# Substitutions in a nanobody against antibiotic biosynthesis monooxygenase

The target is antibiotic biosynthesis monooxygenase from the Terrabacteria group.

Target sequence: MRDCEVPPYPILEAVMLQIKPGTASAFEAAFRQASPIIASMRGYGGHDLHRCLEIPGKYLLLVRWETLEDRAIASY

Starting nanobody, numbered sequentially along the chain: QVQLVESGGGLVQPGRSLRLSCAASGYDIEYYLVAWYRQAPGKQRELVASIFLERFIKYADSVKGRFTISRDNGKNTVYLQMNSLKPEDTAVYYCNVPVENYWGQGTQVTVSS

Predicted complex (target, then binder):
């Protein structure tokens, strides 16, 4: 069995978002403008935005961080 | 109809504090990037601070450590707490939602002895 790889960004933050009905296109455009802000944070290891197909307006934002402290600093 | 209304500006002495508010109506700003800009006479408008999701925050170097941006989603409002004000902070302050190109009317901040 292979040794387990430790990912370089082991902290995964999940943010659930519920936007107003009928605003999905505007939100996705706004999110594209916000992506550089997210990417500029210390310890940032990537992010993904996922749209829920079953619930209109529901999104999941995943952000990877190098440390738990980096996540806490970004939130403040 | 969508509106952004800034308030909280005024004339203050150096070293004092002001809190600016940007209240949105007709539009829910909770999941959007919101920014404060300022423009002094004869200068270009410059970014002061921006906030996304109450947590992804960026400041201009000139205000870092003195200004704090925050939001209250229950009031659909973004705030700029301005501490240790200096004469060079004198400007009209605007809030903006960049993706929608919504701008407020601006609120004047004057820092003068």
């Amino acid at each position: 069995m292979r040794d387990c790889e430790v990912p370089p960004y082991p902290i995964l933050e999940a943010v659930m978002l519920q936007i107003k009905p009928g605003t999905a296109s505007a939100f996705e455009a706004a999110f594209r403008q916000a992506s550089p802000i997210i990417a500029s944070m210390r310890g940032y290891g990537g992010h993904d935005l996922h749209r829920c197909l079953e619930i209109p307006g529901k999104y999941l934002l995943l952000v990877r961080w190098e440390t738990l402290e980096d996540r806490a600093i970004a939130s403040y | 109809q969508v509106q952004l209304v800034e308030s909280g500006g005024g004339l203050v002495q150096p070293g004092r504090s002001l809190r600016l508010s940007c209240a949105a109506s007709g539009y829910d700003i909770e999941y959007y990037l919101v920014a404060w800009y300022r423009q002094a006479p004869g200068k270009q408008r410059e970014l002061v601070a921006s906030i996304f999701l109450e947590r992804f925050i960026k400041y201009a170097d000139s205000v870092k450590g003195r200004f704090t941006i925050s939001r209250d989603n229950g009031k659909n409002t973004v705030y700029l707490q301005m501490n240790s004000l200096k004469p060079e902070d004198t400007a009209v302050y605007y809030c903006n939602v960049p993706v929608e190109n919504y701008w407020g009317q601006g609120t004047q901040v004057t820092v003068s002895s």

All structures and binding effects here are computed predictions, not measurements.

## Trial 1

The starting nanobody is our template. Its CDR1 residue L33 grazes target Q33 and I37, and its CDR3 residue E100 grazes target A26. Would L33R+E100D help or hurt the interaction?

Prediction: Hurt, badly. No reliable complex emerges, so the template stays. Arginine may fit poorly beside the target's nonpolar I37, but the substitutions cannot be separated.

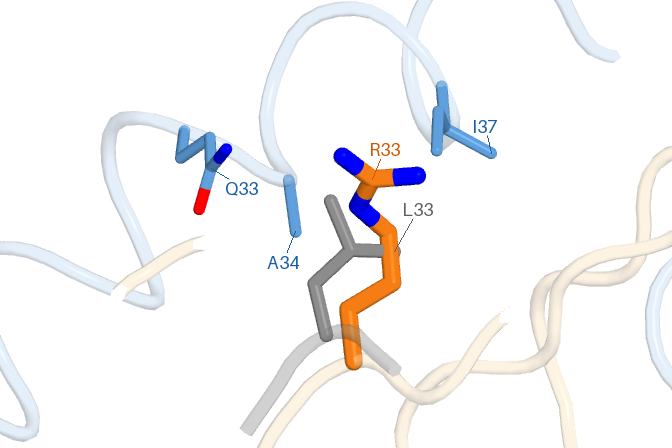
L33R near target Q33, A34 and I37, with the old side chain gray, the new one orange and target residues blue. The close-ups each come from a single predicted structure, whose polar contacts are dashed; some don't hold up in repeat predictions, and the text doesn't count them.

## Trial 2

Binder Y31, in CDR1, rests against target L17, Q18, I19 and F27, while P98, in CDR3, brushes target Q33. Does Y31F+P98E affect binding?

Prediction: It doesn't appear to, and neither substitution is kept. F31 holds only target I19 and F27, and E98 finds no lasting partner. The tyrosine hydroxyl seems dispensable.

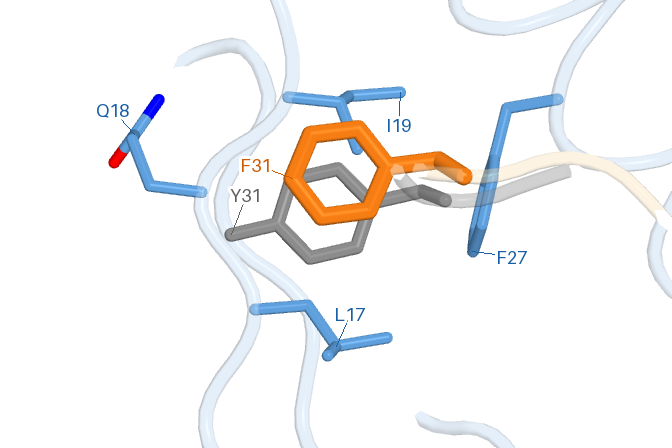
Y31F with target L17, Q18, I19 and F27.

## Trial 3

In CDR2, binder F52 lies against target F31, A34 and I38, and I57 skims target I37, M41 and Y76. Does F52Y+I57T weaken the interaction?

Prediction: No, it is essentially unaffected, and the template stands. Y52 preserves the ring's contacts, T57 just reaches target M41, and binder R55 gains a hydrogen bond to target S75.

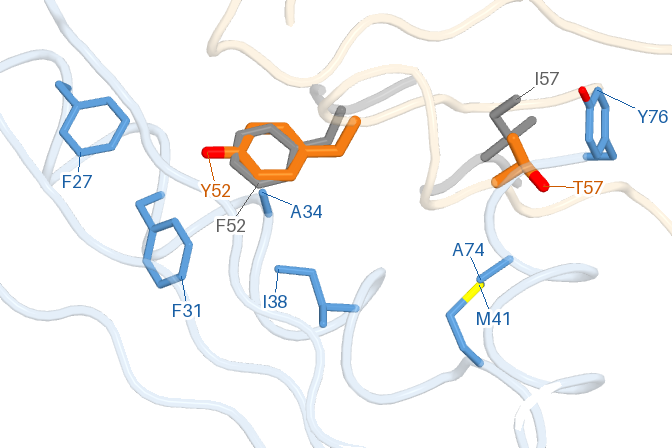
F52Y+I57T with target residues including F31, A34, I38 and M41.

## Trial 4

Binder R55, in CDR2, forms a salt bridge with target E13, touches S75 and hydrogen-bonds to the backbone of R71, close to that residue's positive charge. With F52 on its nonpolar patch, is F52Y+R55H worth pursuing?

Prediction: Not for binding, which is unchanged. Y52 packs as before, and H55 hydrogen-bonds to target E13 and, backbone to backbone, to S75. These bonds may compensate for the salt bridge.

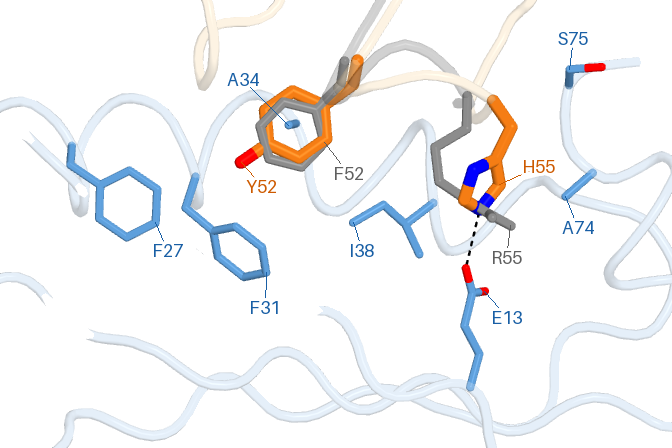
R55H+F52Y with target residues including E13, F31, I38 and S75.

## Trial 5

Binder Y32, in CDR1, covers target F27 and A30, near F52 on target F31, A34 and I38. Would Y32L+F52I help or hurt?

Prediction: Hurt, so we keep the template. The variant has no dependable placement. Both positions stay hydrophobic, so side-chain shape may be what matters.

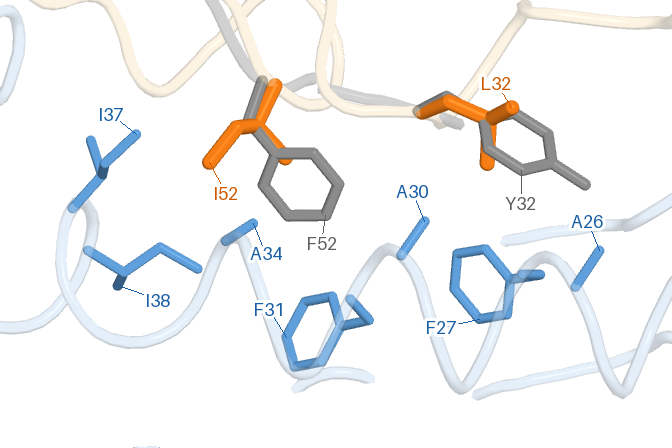
F52I+Y32L with target residues including F27, A30, F31 and I38.

## Trial 6

Binder K58, in CDR2, leans on target I37, next to the helix surface under F52. Can you tell whether F52Y+K58T affects binding?

Prediction: It doesn't seem to, and the template remains. Both replacements preserve the packing, and binder L33 also settles onto target I37. That contact apparently needs no positive charge.

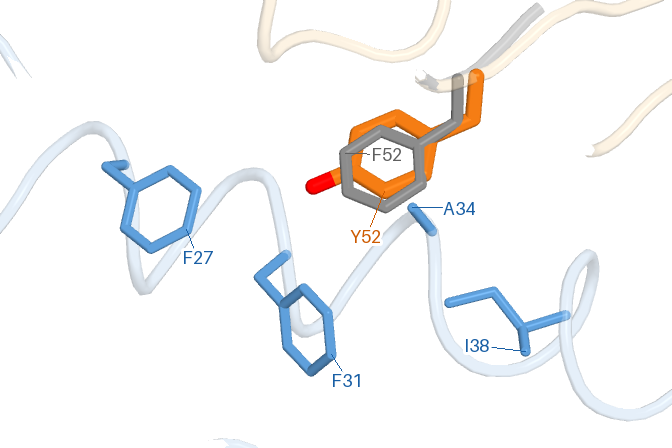
F52Y with target F27, F31, A34 and I38.

## Trial 7

In CDR1, binder Y27 grazes target K20, and Y32 meets target F27 and A30. Does Y27K+Y32H weaken the interaction?

Prediction: No, it stays about level, and neither is adopted. K27 makes no stable contact, H32 retains only target A30, and binder L33 replaces K58 against target I37. Neither tyrosine looks essential here.

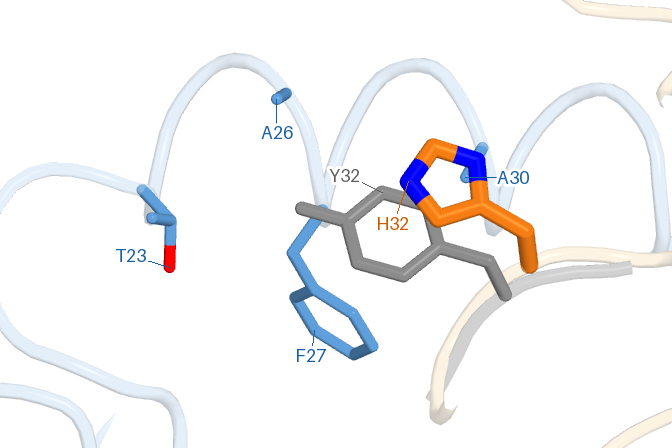
Y32H with target T23, A26, F27 and A30.

## Trial 8

Binder V99, in CDR3, sits on target A29 and A30 and makes a backbone hydrogen bond to Q33. F52 contacts the same helix. Is F52Y+V99I worth pursuing?

Prediction: Not for binding; it is about the same. Y52 keeps its partners, and the larger I99 adds packing on target Q33 without evident benefit.

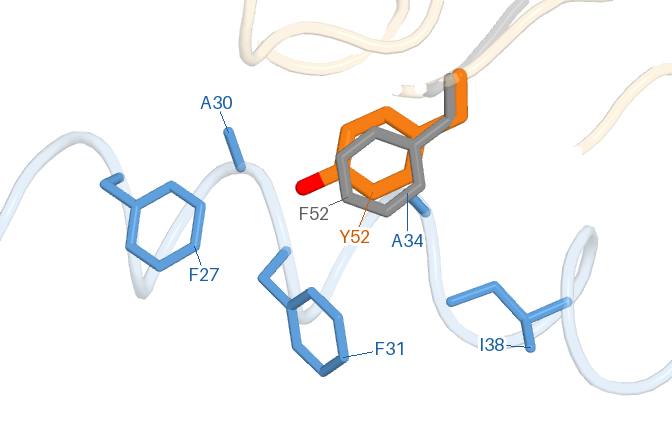
F52Y with target F27, A30, F31, A34 and I38.

## Trial 9

Binder F56, in CDR2, nestles against target I38 and W65, while Y31 covers target L17 through I19 and F27. Would Y31H+F56L help or hurt?

Prediction: Hurt, and the template is retained. The binding mode becomes uncertain. Both replacements are smaller and may leave hydrophobic surface poorly covered.

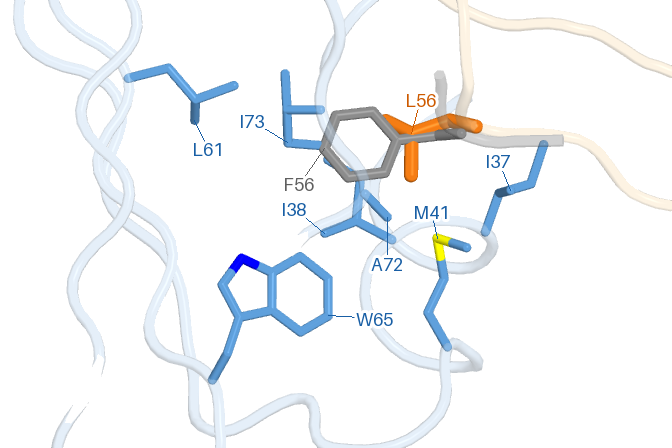
F56L with target residues including I38, M41, L61 and W65.

## Trial 10

Binder E54, in CDR2, lightly meets target S75, and Y31 rests on the target's L17 strand. Does Y31R+E54L affect binding?

Prediction: It seems to: binding weakens, so both are dropped. No convincing arrangement is found. Placing a charge against target L17 and I19 could be costly, although E54L may also contribute.

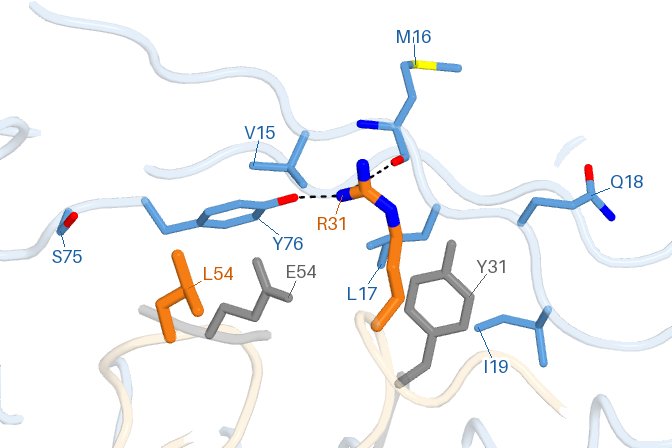
Y31R+E54L with target residues including L17, Q18, I19 and S75.

## Trial 11

In CDR2, binder L53 touches target L17, and F56 touches target I38 and W65. Does L53A+F56L weaken the interaction?

Prediction: Yes, greatly, and the template stays. The complex cannot be modelled confidently. Trimming two nearby hydrophobic side chains plausibly hollows out the interface.

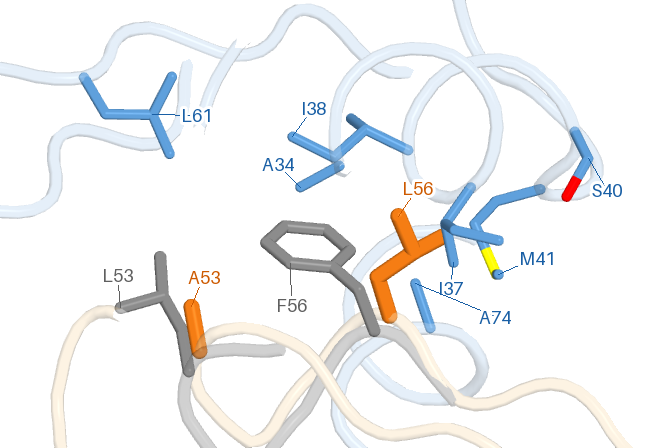
F56L+L53A laid onto the template's pose, with target residues including I38, M41 and L61.

## Trial 12

Binder F52 and V99 span the target helix from A29 to I38. Is F52L+V99H worth pursuing?

Prediction: Not for binding, which hardly moves. L52 retains only target I38, while H99 packs against target A30 and Q33 and keeps the backbone hydrogen bond. Position 52 can evidently do without a ring, at least in this pairing.

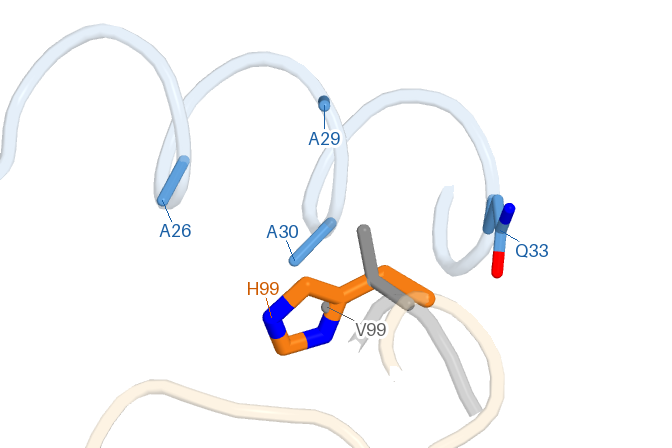
V99H with target A26, A29, A30 and Q33.

## Trial 13

Binder Y31 bridges the target's L17 strand and F27, while P98 skims target Q33. Would Y31H+P98Y help or hurt?

Prediction: Neither, really, so the template holds. H31 keeps target I19 and F27, and Y98 packs against target Q33. Histidine's tolerance here casts suspicion on F56L in trial 9.

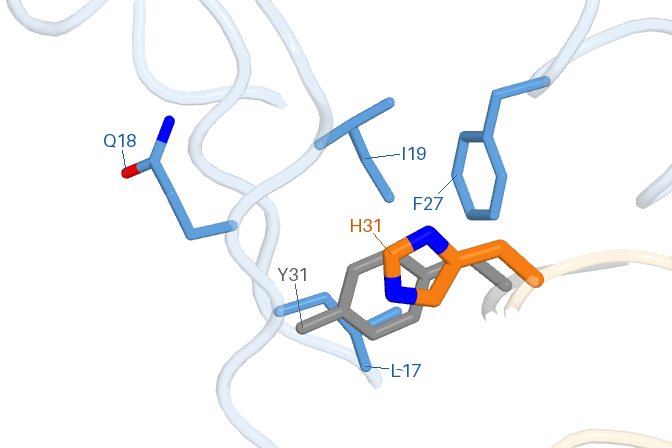
Y31H with target L17, Q18, I19 and F27.

## Trial 14

Binder P98 brushes target Q33, and V99 engages target A29, A30 and Q33. Can you tell whether P98E+V99S affects binding?

Prediction: It doesn't appear to, and the pair is set aside. E98 has no persistent partner. S99 touches target A30 and Q33 without the backbone hydrogen bond, suggesting that this bond is not essential.

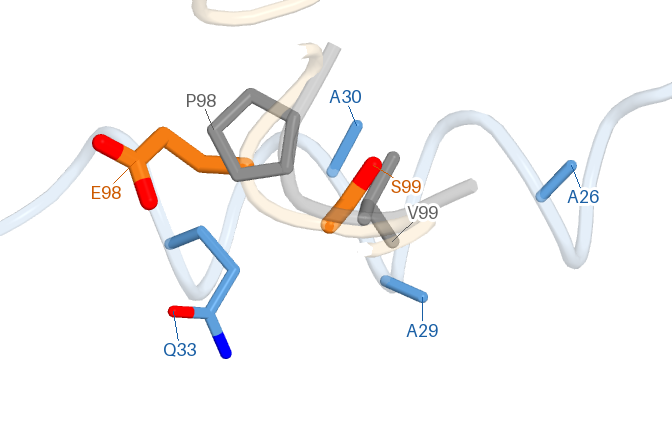
V99S+P98E with target A26, A29, A30 and Q33.

## Trial 15

Binder F52 packs against target F31, A34 and I38, while I57 only skirts target I37, M41 and Y76. Does F52I+I57W weaken the interaction?

Prediction: Yes, and the template is unchanged. The docking is unreliable, as with F52I earlier. Isoleucine branches closer to the backbone than the tolerated leucine and may fit poorly, though tryptophan's bulk could also interfere.

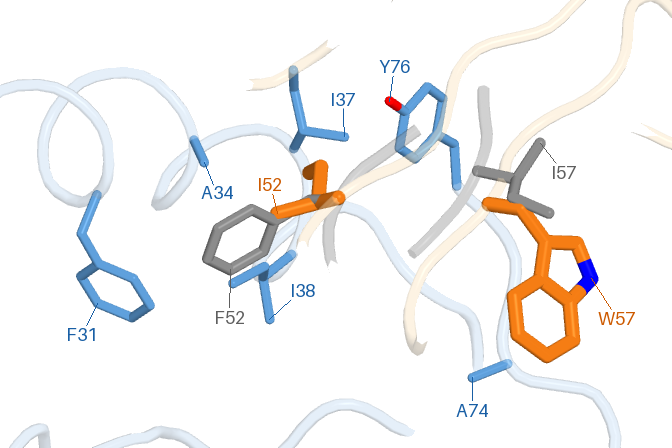
F52I+I57W with target residues including F31, A34, I38 and Y76.

## Trial 16

Binder Y32 lies over target F27 and A30, beside V99 on target A29, A30 and Q33. Is Y32Q+V99S worth pursuing?

Prediction: Yes, it binds better and becomes the template. Q32 lightly touches target A26, F27 and A30, S99 preserves valine's contacts, and binder L33 packs against target I37. That packing also appeared in neutral variants, so the contacts do not explain the gain. Smaller polar residues may sit more easily together against this helix.

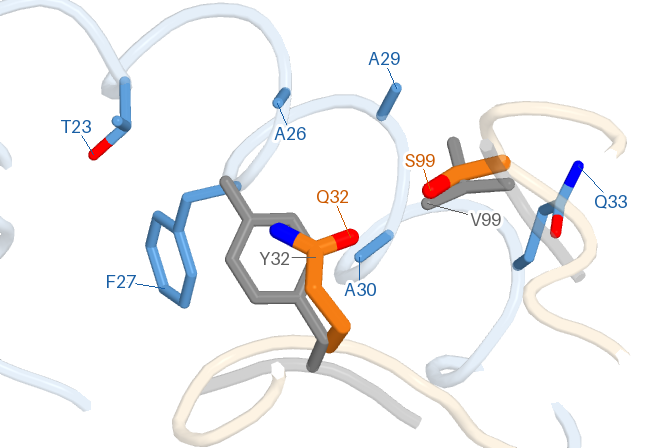
V99S+Y32Q with target residues including A26, F27, A29, A30 and Q33.

## Trial 17

In the new template, binder R55 pairs with target E13 near R71, and F56 rests on target I38 and W65. Would R55L+F56Y help or hurt?

Prediction: Hurt, so neither carries forward. L55 packs against target V15 and S75, while Y56 hydrogen-bonds to target E13 and touches I38 and L61. The new bond may not repay losing the salt bridge and the W65 contact.

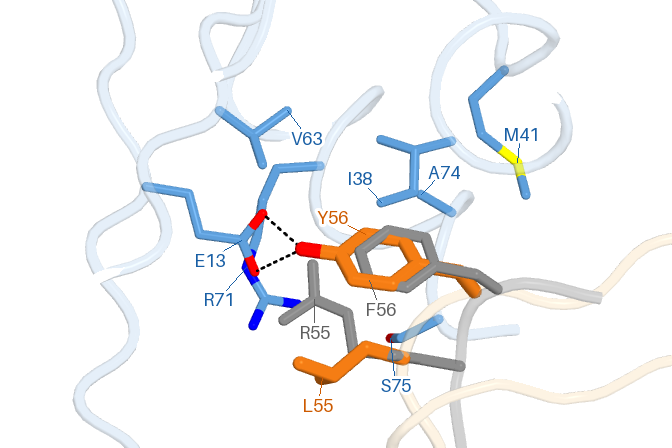
F56Y+R55L with target residues including E13, I38, R71 and S75.

## Trial 18

Binder I57 grazes target I37 and M41, and E100 grazes target A26. Does I57T+E100L affect binding?

Prediction: It seems to: binding improves, and this becomes the template. Both contacts stay light, but binder Y27 now packs against target T23, and binder R55 against target A74. The benefit may be indirect, through a small shift in how the loops sit.

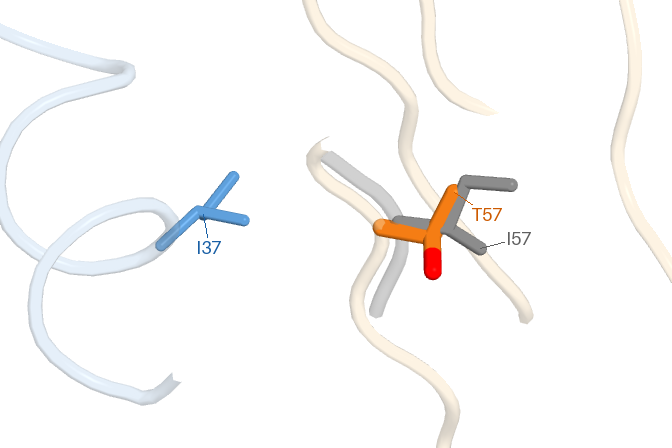
I57T with target I37.

## Trial 19

Binder Y27 now rests on target T23, and F56 on target I38, M41 and W65. Does Y27S+F56Y weaken the interaction?

Prediction: Yes, so the template stays. S27 loses steady contact, while Y56 hydrogen-bonds to target E13 and trades M41 for L61. Both F56Y variants fare worse, hinting that a hydroxyl is unwelcome in this nonpolar pocket, though neither isolates it.

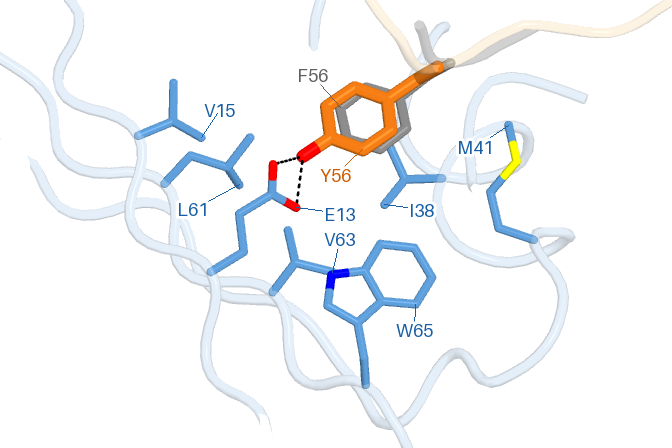
F56Y with target residues including E13, I38, M41, L61 and W65.

## What this target wants

The best design carries Y32Q+I57T+V99S+E100L. It is predicted to bind far better than the start, with moderate confidence in the modelled interface.

Final sequence: QVQLVESGGGLVQPGRSLRLSCAASGYDIEYQLVAWYRQAPGKQRELVASIFLERFTKYADSVKGRFTISRDNGKNTVYLQMNSLKPEDTAVYYCNVPSLNYWGQGTQVTVSS

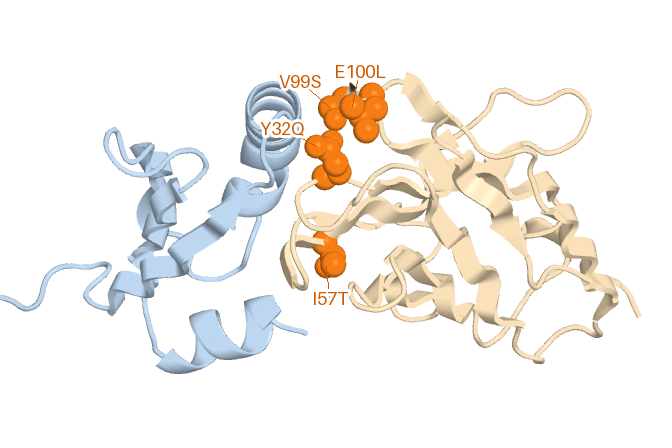
The final complex, with the target pale blue, the binder pale orange and substituted side chains as orange spheres.

The predictions favor a hydrophobic core. Binder position 31 suits a ring against target I19 and F27, and position 52 suits phenylalanine, tyrosine or leucine against target I38. Binder L53 covers target L17, L33 meets target I37, and F56 fits against target I38, M41 and W65.

Around that core, they favor polar partners: binder R55 with target E13, binder D28 with target K20, and binder Q32 hydrogen-bonded to the backbone of target A26. Q32 with S99, and T57 with L100, are favored as pairs, while position 98 tolerates varied side chains.

They argue against replacing binder F56, shrinking L53, putting isoleucine at 52, or introducing arginine at 31 or 33. Each warning comes from paired substitutions, so individual blame remains an inference.